A binder for this site on a protein-tyrosine-phosphatase from Silvanigrellaceae faces a mixed chemical problem. Greasy and aromatic side chains, which favor burial, lie among charged groups that need new partners once water is pushed away. All the structures and outcomes here come from computer prediction, and none has been measured.

The target sequence: MEKINSILVVCLGNICRSPYAEYKLKELLKNKNQQNINVSSAGIYAMVGEKAHELSIQVGQERGLNLNAHIARQLNNKLIFENDLILVMDTAQKNRIEENYAAAKGKVRCLGEFRNQSVQDPYGKPYSAYEEMAHLVDDCLNDWVNEILV

The starting binder, a 74-residue minibinder: DSEEEEEEKKEELLKLAEEVMKEMSEEDRREFESELEKVKNSSLDELARFMMRSYYKYGLPPFFFEEFTEVVLQ

Here is the predicted structure of the unmutated complex.
């Protein structure tokens, strides 16, 4: 596996799933003394300029993460080019990104691929859906950290 | 091909917009419709972003989000 210096986490709106995953991954990498790896997030159809969803902030806070600084931003060619690995929530997002961004081919991987699981969108659902999202994302990111780190 | 696929998706999004307008208040519908006119001939991405923002701004019903995501991701 080539050296990964920059990771972009992507979901649809960049307010529920990818902000949580970004901050969790930053925490896991910090705990492994790998803060030199840059982590950021974006949305396929982002709520540009919005904060993370209230319930994602809440579930993050209960798990020791502070998502309050997150600001949603739009996926574009520059972000695709600047990142070595692009983590997405499911195969539909992977396919859409690869169709729209030629530079993304070979960089896009599903967050849950080691478990054959998709990270479902919790938006519009009860807080328990955000807890389920967070639990799955934590497990998937631990898989990735073990695969990425030396 | 990809231009035809984009236009088909835009038409599906516009049909979805008309359906959801039936459930909006008169004031919200007028504002939504006015803003929609500004972006309906834009790229699929610009139209899709407008519809995502509208979902949150007007508290549109769950079927709007479900159908929106089906169109733009598949």
């Amino acid at each position: 596996m080539e050296k990964i210096n920059s990771i972009l986490v992507v979901c649809l709106g960049n307010i529920c799933r990818s902000p949580y995953a970004e901050y969790k991954l930053k925490e896991l990498l910090k705990n492994k003394n790998q803060q030199n790896i840059n982590v950021s997030s974006a949305g396929i159809y982002a709520m540009v300029g919005e904060k993370a969803h209230e319930l994602s902030i809440q579930v993050g806070q209960e798990r020791g993460l502070n998502l309050n600084a997150h600001i949603a931003r739009q996926l574009n060619n520059k972000l695709i080019f600047e990142n070595d690995l692009i983590l997405v929530m499911d195969t539909a997002q992977k396919n859409r990104i690869e169709e729209n961004y030629a530079a993304a081919k070979g960089k896009v991987r599903c967050l849950g691929e080691f478990r054959n699981q998709s990270v479902q969108d919790p938006y519009g659902k009860p807080y328990s859906a955000y807890e389920e999202m967070a639990h799955l994302v934590d497990d998937c990111l631990n898989d990735w950290v073990n695969e990425i780190l030396v | 091909d990809s231009e035809e696929e984009e236009e088909e998706k835009k038409e599906e999004l516009l049909k979805l917009a008309e359906e959801v307008m039936k459930e909006m208040s008169e004031e919200d519908r007028r504002e939504f419709e006015s803003e929609l006119e500004k972006v309906k001939n834009s790229s699929l991405d610009e139209l899709a972003r407008f519809m995502m923002r509208s979902y949150y701004k007007y508290g549109l019903p769950p079927f709007f989000f479900e159908e929106f995501t089906e169109v733009v991701l598949q």

Each trial mutates the template, meaning the best design so far, and is compared with it. Residues belong to the binder unless marked as the target's.

Problem: Leu44, in helix 3, grazes the target's Arg96, and Leu73, in helix 4, rests against its Ala92. Does Leu44→Val + Leu73→Ser tend to improve or spoil predicted binding?

Solution: It tends to spoil it, so the template stays. The model cannot place this variant with confidence. Both side chains shrink and one turns polar, so lost nonpolar contact is a plausible cause.

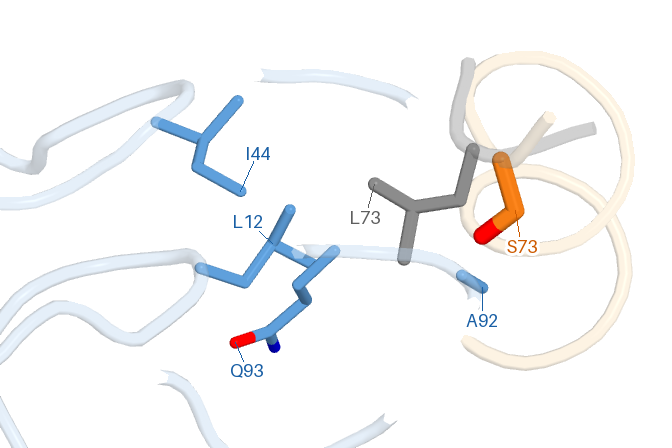
Leu73→Ser near the target's Leu12, Ala92 and Gln93, with the old side chain gray, the new one orange and target residues blue. In every panel, a dashed line is a polar contact in that particular model; the text counts only contacts that most of the models share.

Problem: Gly59, in a loop, has no lasting target contact, while Phe65, in helix 4, lies against the target's Leu12 and Asp121. Is Gly59→Lys + Phe65→Tyr a predicted improvement over the template?

Solution: Yes, and it becomes the template. Tyr65 keeps both contacts, adds the target's Tyr123 and hydrogen-bonds to its Asp121. Elsewhere, Arg49 meets the target's Gln74, and Phe68 its Tyr45. Lys59 stays clear, so the likelier contributor is the new hydroxyl, which gives a carboxylate a partner.

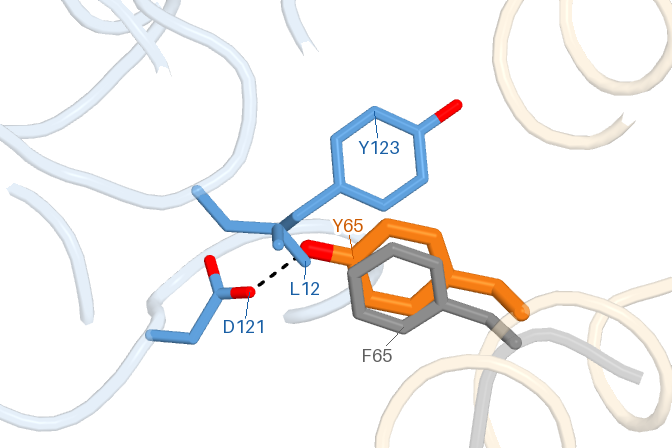
Phe65→Tyr with the target's Leu12, Asp121 and Tyr123.

Problem: Lys9, in helix 1, sits near the like charge of the target's Arg96, and Ala48, in helix 3, touches its Tyr45. Is Lys9→Asp + Ala48→Lys expected to bind more tightly than the template?

Solution: No, far less tightly, and it is dropped. No reliable bound arrangement emerges. Aspartate should suit a nearby arginine, so suspicion falls on the long, charged lysine, placed where only a methyl group met the ring.

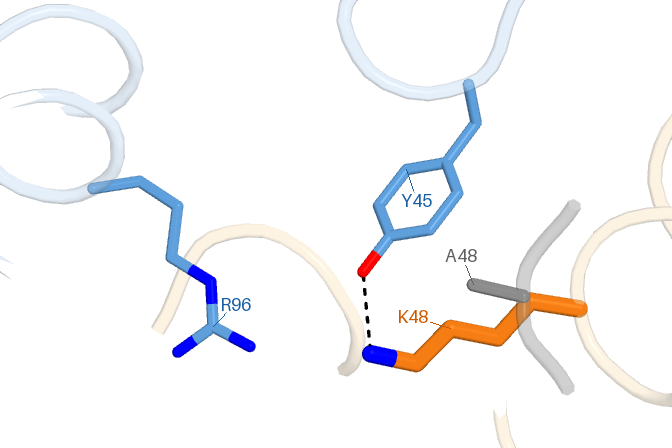
Ala48→Lys with the target's Tyr45 and Arg96.

Problem: Asp1, at the binder's tip, has no stable contact, and Leu44 only brushes the target's Arg96. Does Asp1→Ser + Leu44→Phe weaken or strengthen the modelled grip?

Solution: It strengthens it, and both mutations carry forward. Ser1 remains free, while Phe44 settles against the target's Arg96, although Leu73 loses a contact with its Leu12. An aromatic face suits arginine's flat, charged end, which may explain the gain.

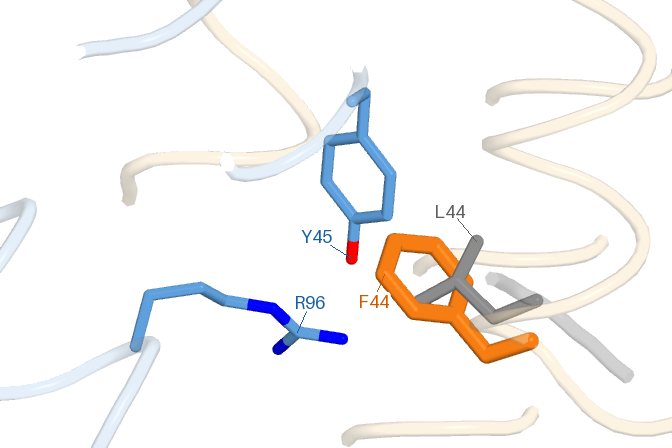
Leu44→Phe with the target's Tyr45 and Arg96.

Problem: Tyr65 touches the target's Leu12 and Tyr123 and hydrogen-bonds to its Asp121, while Val72, also in helix 4, meets its Tyr45. Is Tyr65→Pro + Val72→Ile likely to help or harm computed binding?

Solution: It harms it greatly, and the template stands. Pro65 keeps only the target's Tyr123. Ile72 adds its Leu12, but Phe44, Arg49 and Leu73 each lose a contact. Proline cannot supply the hydrogen bond and may also distort the helix.

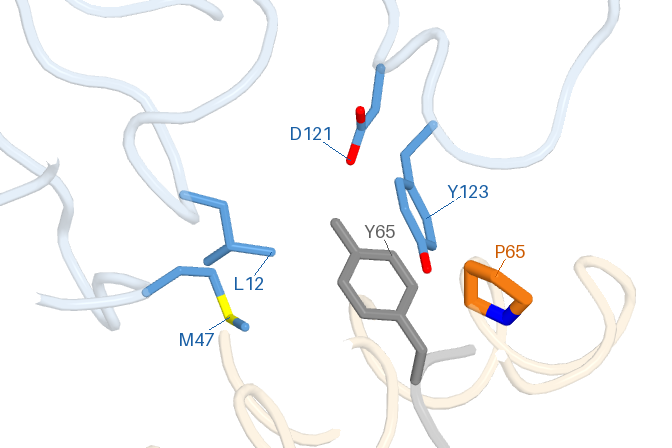
Tyr65→Pro with the target's Leu12, Asp121 and Tyr123.

Problem: Ala48 sits against the target's Tyr45, and Tyr65 links its Leu12, Asp121 and Tyr123. Does Ala48→Ser + Tyr65→Trp improve on the template in the prediction?

Solution: No, it is a large step backward and is discarded. The model finds no convincing complex. Serine puts a polar group at a nonpolar contact, while tryptophan is bulkier than tyrosine and lacks its hydroxyl. Either could be responsible.

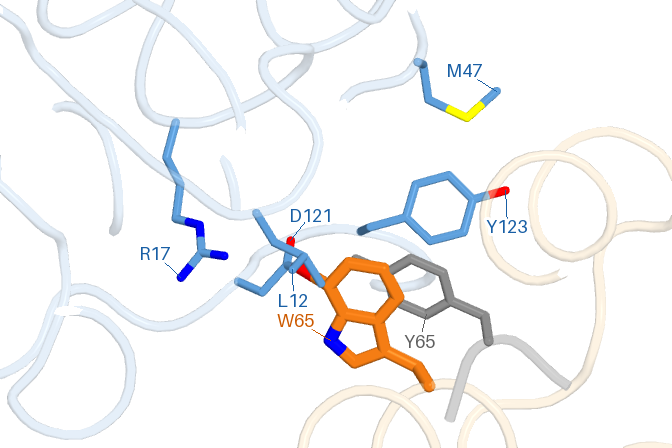
Tyr65→Trp with the target's Leu12, Met47, Asp121 and Tyr123.

Problem: Pro62 and Glu66, both in helix 4, make no persistent contact with the target. Is Pro62→Val + Glu66→Gln predicted to bind more tightly?

Solution: Yes, more tightly, making it the new template. Neither new side chain engages the target, so the contacts do not explain the gain. An effect on the binder's own helix or charge is possible.

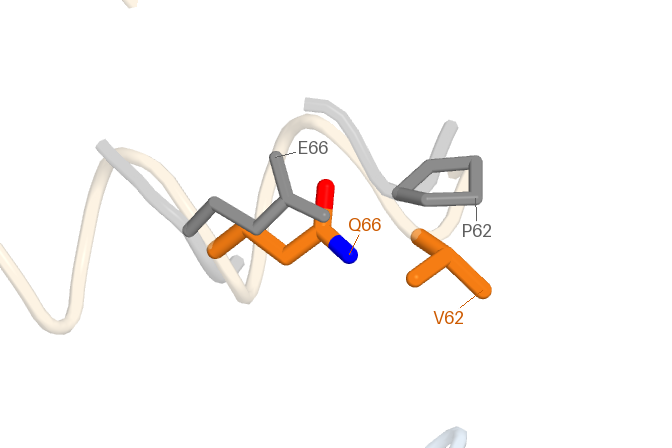
Pro62→Val + Glu66→Gln, with no target residue close enough to be drawn.

Problem: Met52, in helix 3, nestles against the target's Leu12, Tyr45 and Met47, and Leu73 now touches its Leu12, Ala92, Gln93 and Arg96. Does Met52→Tyr + Leu73→Met loosen or tighten the predicted hold?

Solution: It loosens it sharply and is rejected. Tyr52 merely skims the target's Tyr45, Ala46 and Met47, and Met73 loses its Leu12. Asp45 gains a salt bridge to the target's Arg96 but gives up a hydrogen bond to its Asn100, and Arg49 and Tyr56 lose contacts too. A rigid ring may fit poorly where methionine could bend.

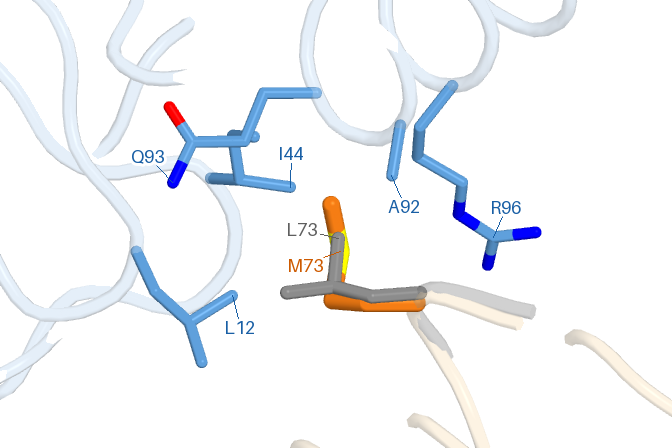
Leu73→Met with the target's Leu12, Ala92, Gln93 and Arg96.

Problem: Ser2 and Glu5, in helix 1, have no regular partners on the target. Does Ser2→Lys + Glu5→Arg tend to improve or spoil modelled binding?

Solution: It seems to do neither, so the template is unchanged. Lys2 hydrogen-bonds to the backbone of the target's Glu99, and Arg5 just reaches that residue. Such peripheral contacts probably compete with water and add little.

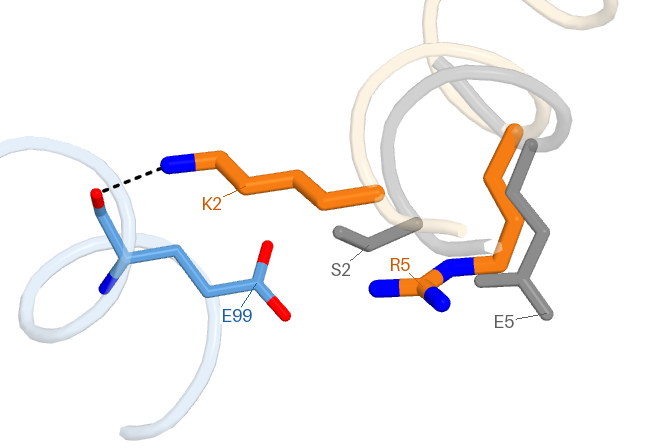
Ser2→Lys + Glu5→Arg with the target's Glu99.

Problem: Arg49, in helix 3, lies along the target's Tyr45 and Gln74 and hydrogen-bonds to its Tyr101 and Leu75 backbone. Phe68, in helix 4, also meets the target's Tyr45. Is Arg49→Ala + Phe68→Arg a computed improvement?

Solution: No, it is a long step backward and is set aside. The binder's placement becomes uncertain. Alanine cannot make arginine's side-chain hydrogen bonds, and Arg68 replaces a nonpolar ring with a charge, so both may undermine the fit around the target's Tyr45.

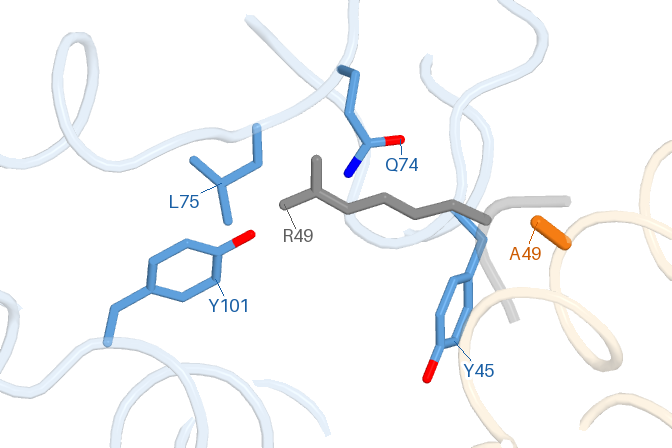
Arg49→Ala with the target's Tyr45, Gln74, Leu75 and Tyr101.

Problem: Ser34, in helix 2, and the binder's terminal Gln74 have no settled target contacts. Is Ser34→Glu + Gln74→Asn expected to bind more tightly than the template?

Solution: No, about as tightly, and the template is retained. The new residues make no lasting contacts either, consistent with polar exchanges that leave the interface alone.

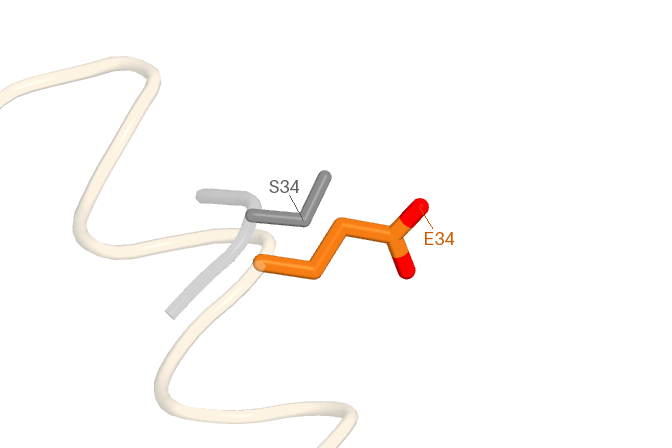
Ser34→Glu, with no target residue near enough to be shown.

Problem: Tyr56, in helix 3, touches and hydrogen-bonds to the target's Glu50, while Glu70, in helix 4, has no steady partner. Does Tyr56→Arg + Glu70→Asp weaken or strengthen the predicted grip?

Solution: It strengthens it, and this becomes the template. Arg56 lies against the target's Met47 and Glu50, forming a salt bridge with the latter, while Asp70 stays uninvolved. A flexible side chain may fit this spot better than the ring, though the charge's share is unclear.

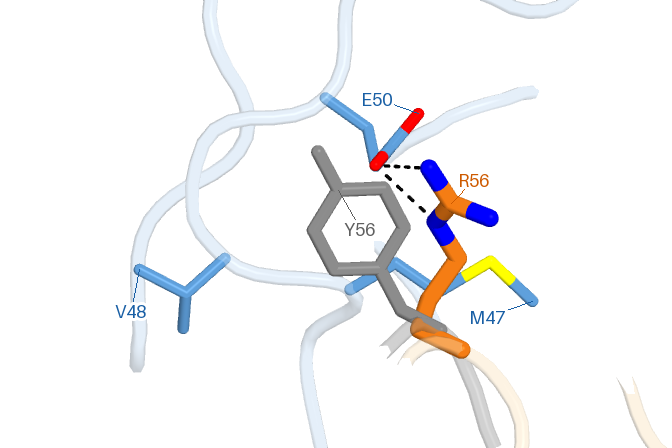
Tyr56→Arg with the target's Met47, Val48 and Glu50.

Problem: Lys9 still sits near the target's positive Arg96, and Arg56 touches its Met47 and pairs with its Glu50. Does Lys9→Leu + Arg56→Leu help or harm computed binding?

Solution: It helps, and both mutations are kept. Leu9 lightly touches the target's Arg96 without repelling it. Leu56 retains both neighbors without the salt bridge, while Met52 loses the target's Leu12. The salt bridge therefore looks dispensable, and the gain could come from relieved repulsion, nonpolar fit or both.

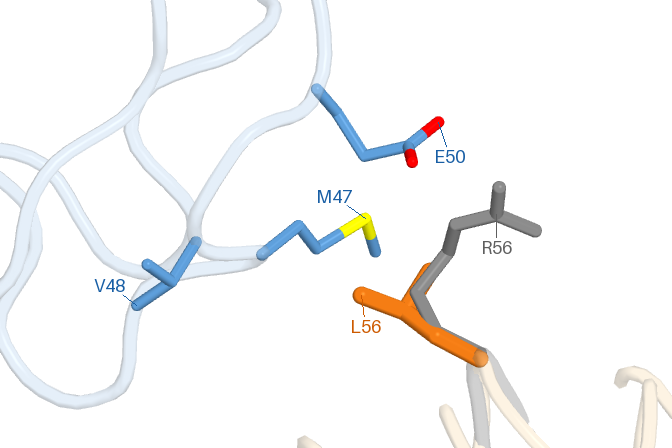
Arg56→Leu with the target's Met47, Val48 and Glu50.

Problem: Ala48 abuts the target's Tyr45, and Tyr65 now spans its Leu12, Met47 and Tyr123 while hydrogen-bonding to its Asp121. Is Ala48→Leu + Tyr65→Glu a predicted improvement?

Solution: No, it is a major step backward, and the template remains. The model yields no trustworthy placement. Leucine may be too large for alanine's space, and glutamate removes a ring while bringing a like charge toward the target's Asp121.

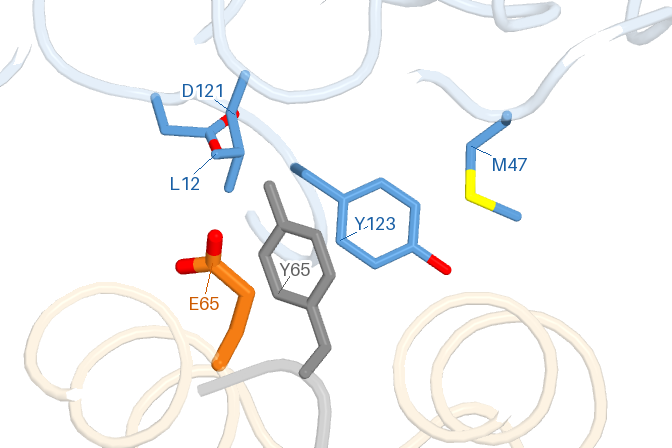
Tyr65→Glu with the target's Leu12, Met47, Asp121 and Tyr123.

Problem: Arg49 touches the target's Tyr45 and Gln74 and hydrogen-bonds to its Tyr101, while Met52 contacts its Tyr45 and Met47. Is Arg49→Gln + Met52→Phe modelled to bind more tightly?

Solution: No, less tightly, so it is not adopted. Gln49 keeps the packing but loses the hydrogen bond, and Phe52 trades the target's Met47 for its Leu12. Asp45 gains contact with the target's Asn100, but Tyr65 loses its Leu12 and Asp121 partners, and Phe68 leaves the target's Tyr45. The new ring may be displacing helix 4.

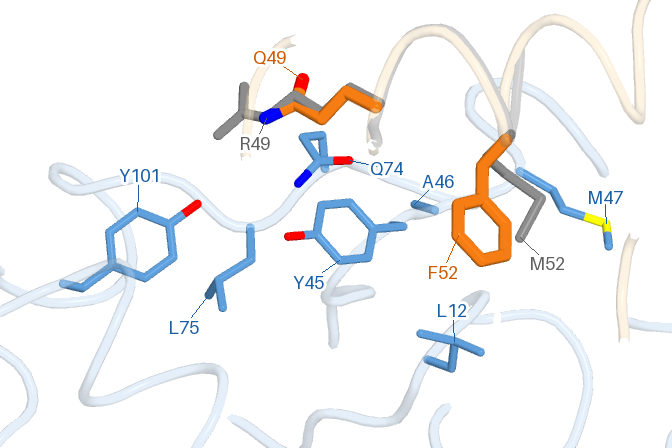
Arg49→Gln + Met52→Phe with the target's Leu12, Tyr45, Met47, Gln74 and Tyr101.

Problem: Glu6, in helix 1, lies near the like charge of the target's Glu99, and Phe68 leans on its Tyr45. Does Glu6→Arg + Phe68→Trp weaken or strengthen the expected grip?

Solution: It weakens it greatly, and the template holds. Arg6 forms a salt bridge with the target's Glu99 and a hydrogen bond to its Asn100, but approaches its positive Arg96. Trp68 adds the target's Leu12. Although Asp45 and the binder's Gln74 gain contacts, Phe44 loses the target's Arg96, Arg49 its Tyr101 and Met52 its Tyr45. Those central losses probably outweigh the additions.

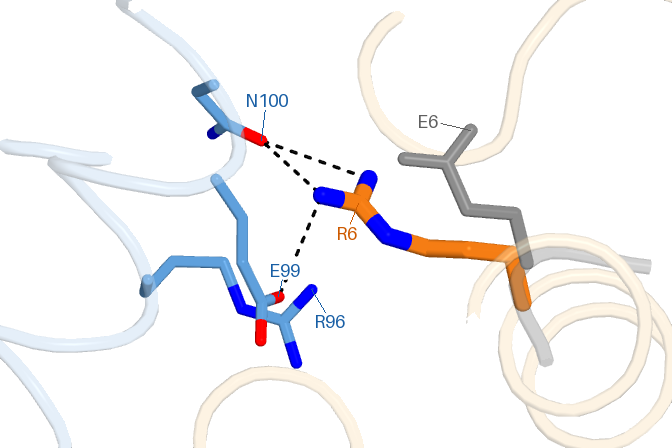
Glu6→Arg with the target's Arg96, Glu99 and Asn100.

Problem: Arg49 and Met52 both flank the target's Tyr45, with Arg49 also reaching its Gln74 and Tyr101, and Met52 its Met47. Does Arg49→Ile + Met52→Glu tend to improve or spoil predicted binding?

Solution: It spoils it severely and is dropped. No dependable complex is predicted. Isoleucine lacks arginine's reach and hydrogen-bond donors, and glutamate would probably have to bury a charge in a nonpolar patch.

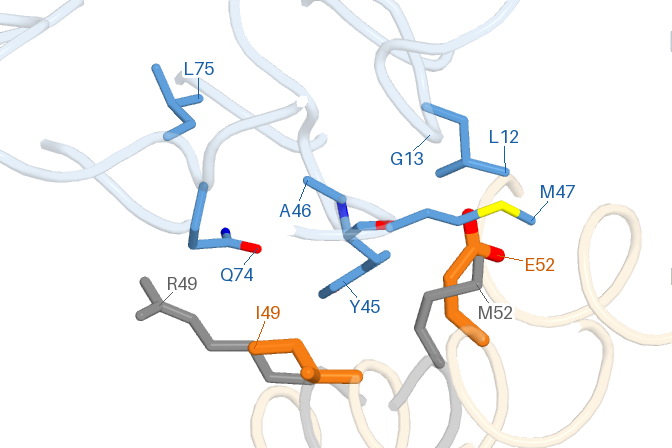
Arg49→Ile + Met52→Glu with the target's Leu12, Tyr45, Met47 and Gln74.

The best design overall is the template produced by Lys9→Leu + Arg56→Leu. It also carries Asp1→Ser, Leu44→Phe, Gly59→Lys, Pro62→Val, Phe65→Tyr, Glu66→Gln and Glu70→Asp. Its interface is modelled with confidence, and its predicted binding is far better than the starting design's.

Its sequence: SSEEEEEELKEELLKLAEEVMKEMSEEDRREFESELEKVKNSSFDELARFMMRSYLKYKLPVFFYQEFTDVVLQ

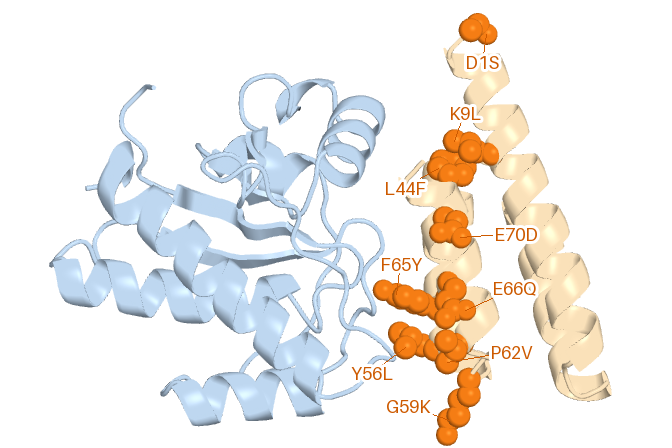
The whole final complex, with the target pale blue, the binder pale orange and side chains that differ from the start as orange spheres.

The predictions favor a binder whose helices 3 and 4 enclose the target's Tyr45, using a small Ala48, a flexible Met52 and the nonpolar Phe68 and Val72. Polar partners complete this center: Asp45 hydrogen-bonds to the target's Tyr45 and Asn100, and the long Arg49 to its Tyr101. At position 65 they favor tyrosine, with a ring for the target's Leu12, Met47 and Tyr123 and a hydroxyl for its Asp121, supported by Tyr55 and Thr69 nearby. Leucine suits position 56, beside the target's Met47. Around the target's Arg96, the preferred side chains are uncharged: Phe44, Leu73 and Leu9.

The predictions disfavor enlarging Ala48, putting a ring or charge at 52, shortening Arg49, and replacing Tyr65, Phe68 or Leu73 with the residues tried. Because mutations always came in pairs, these preferences for individual positions remain inferences. New charge pairs at the rim do not appear to make up for a disturbed fit at the center.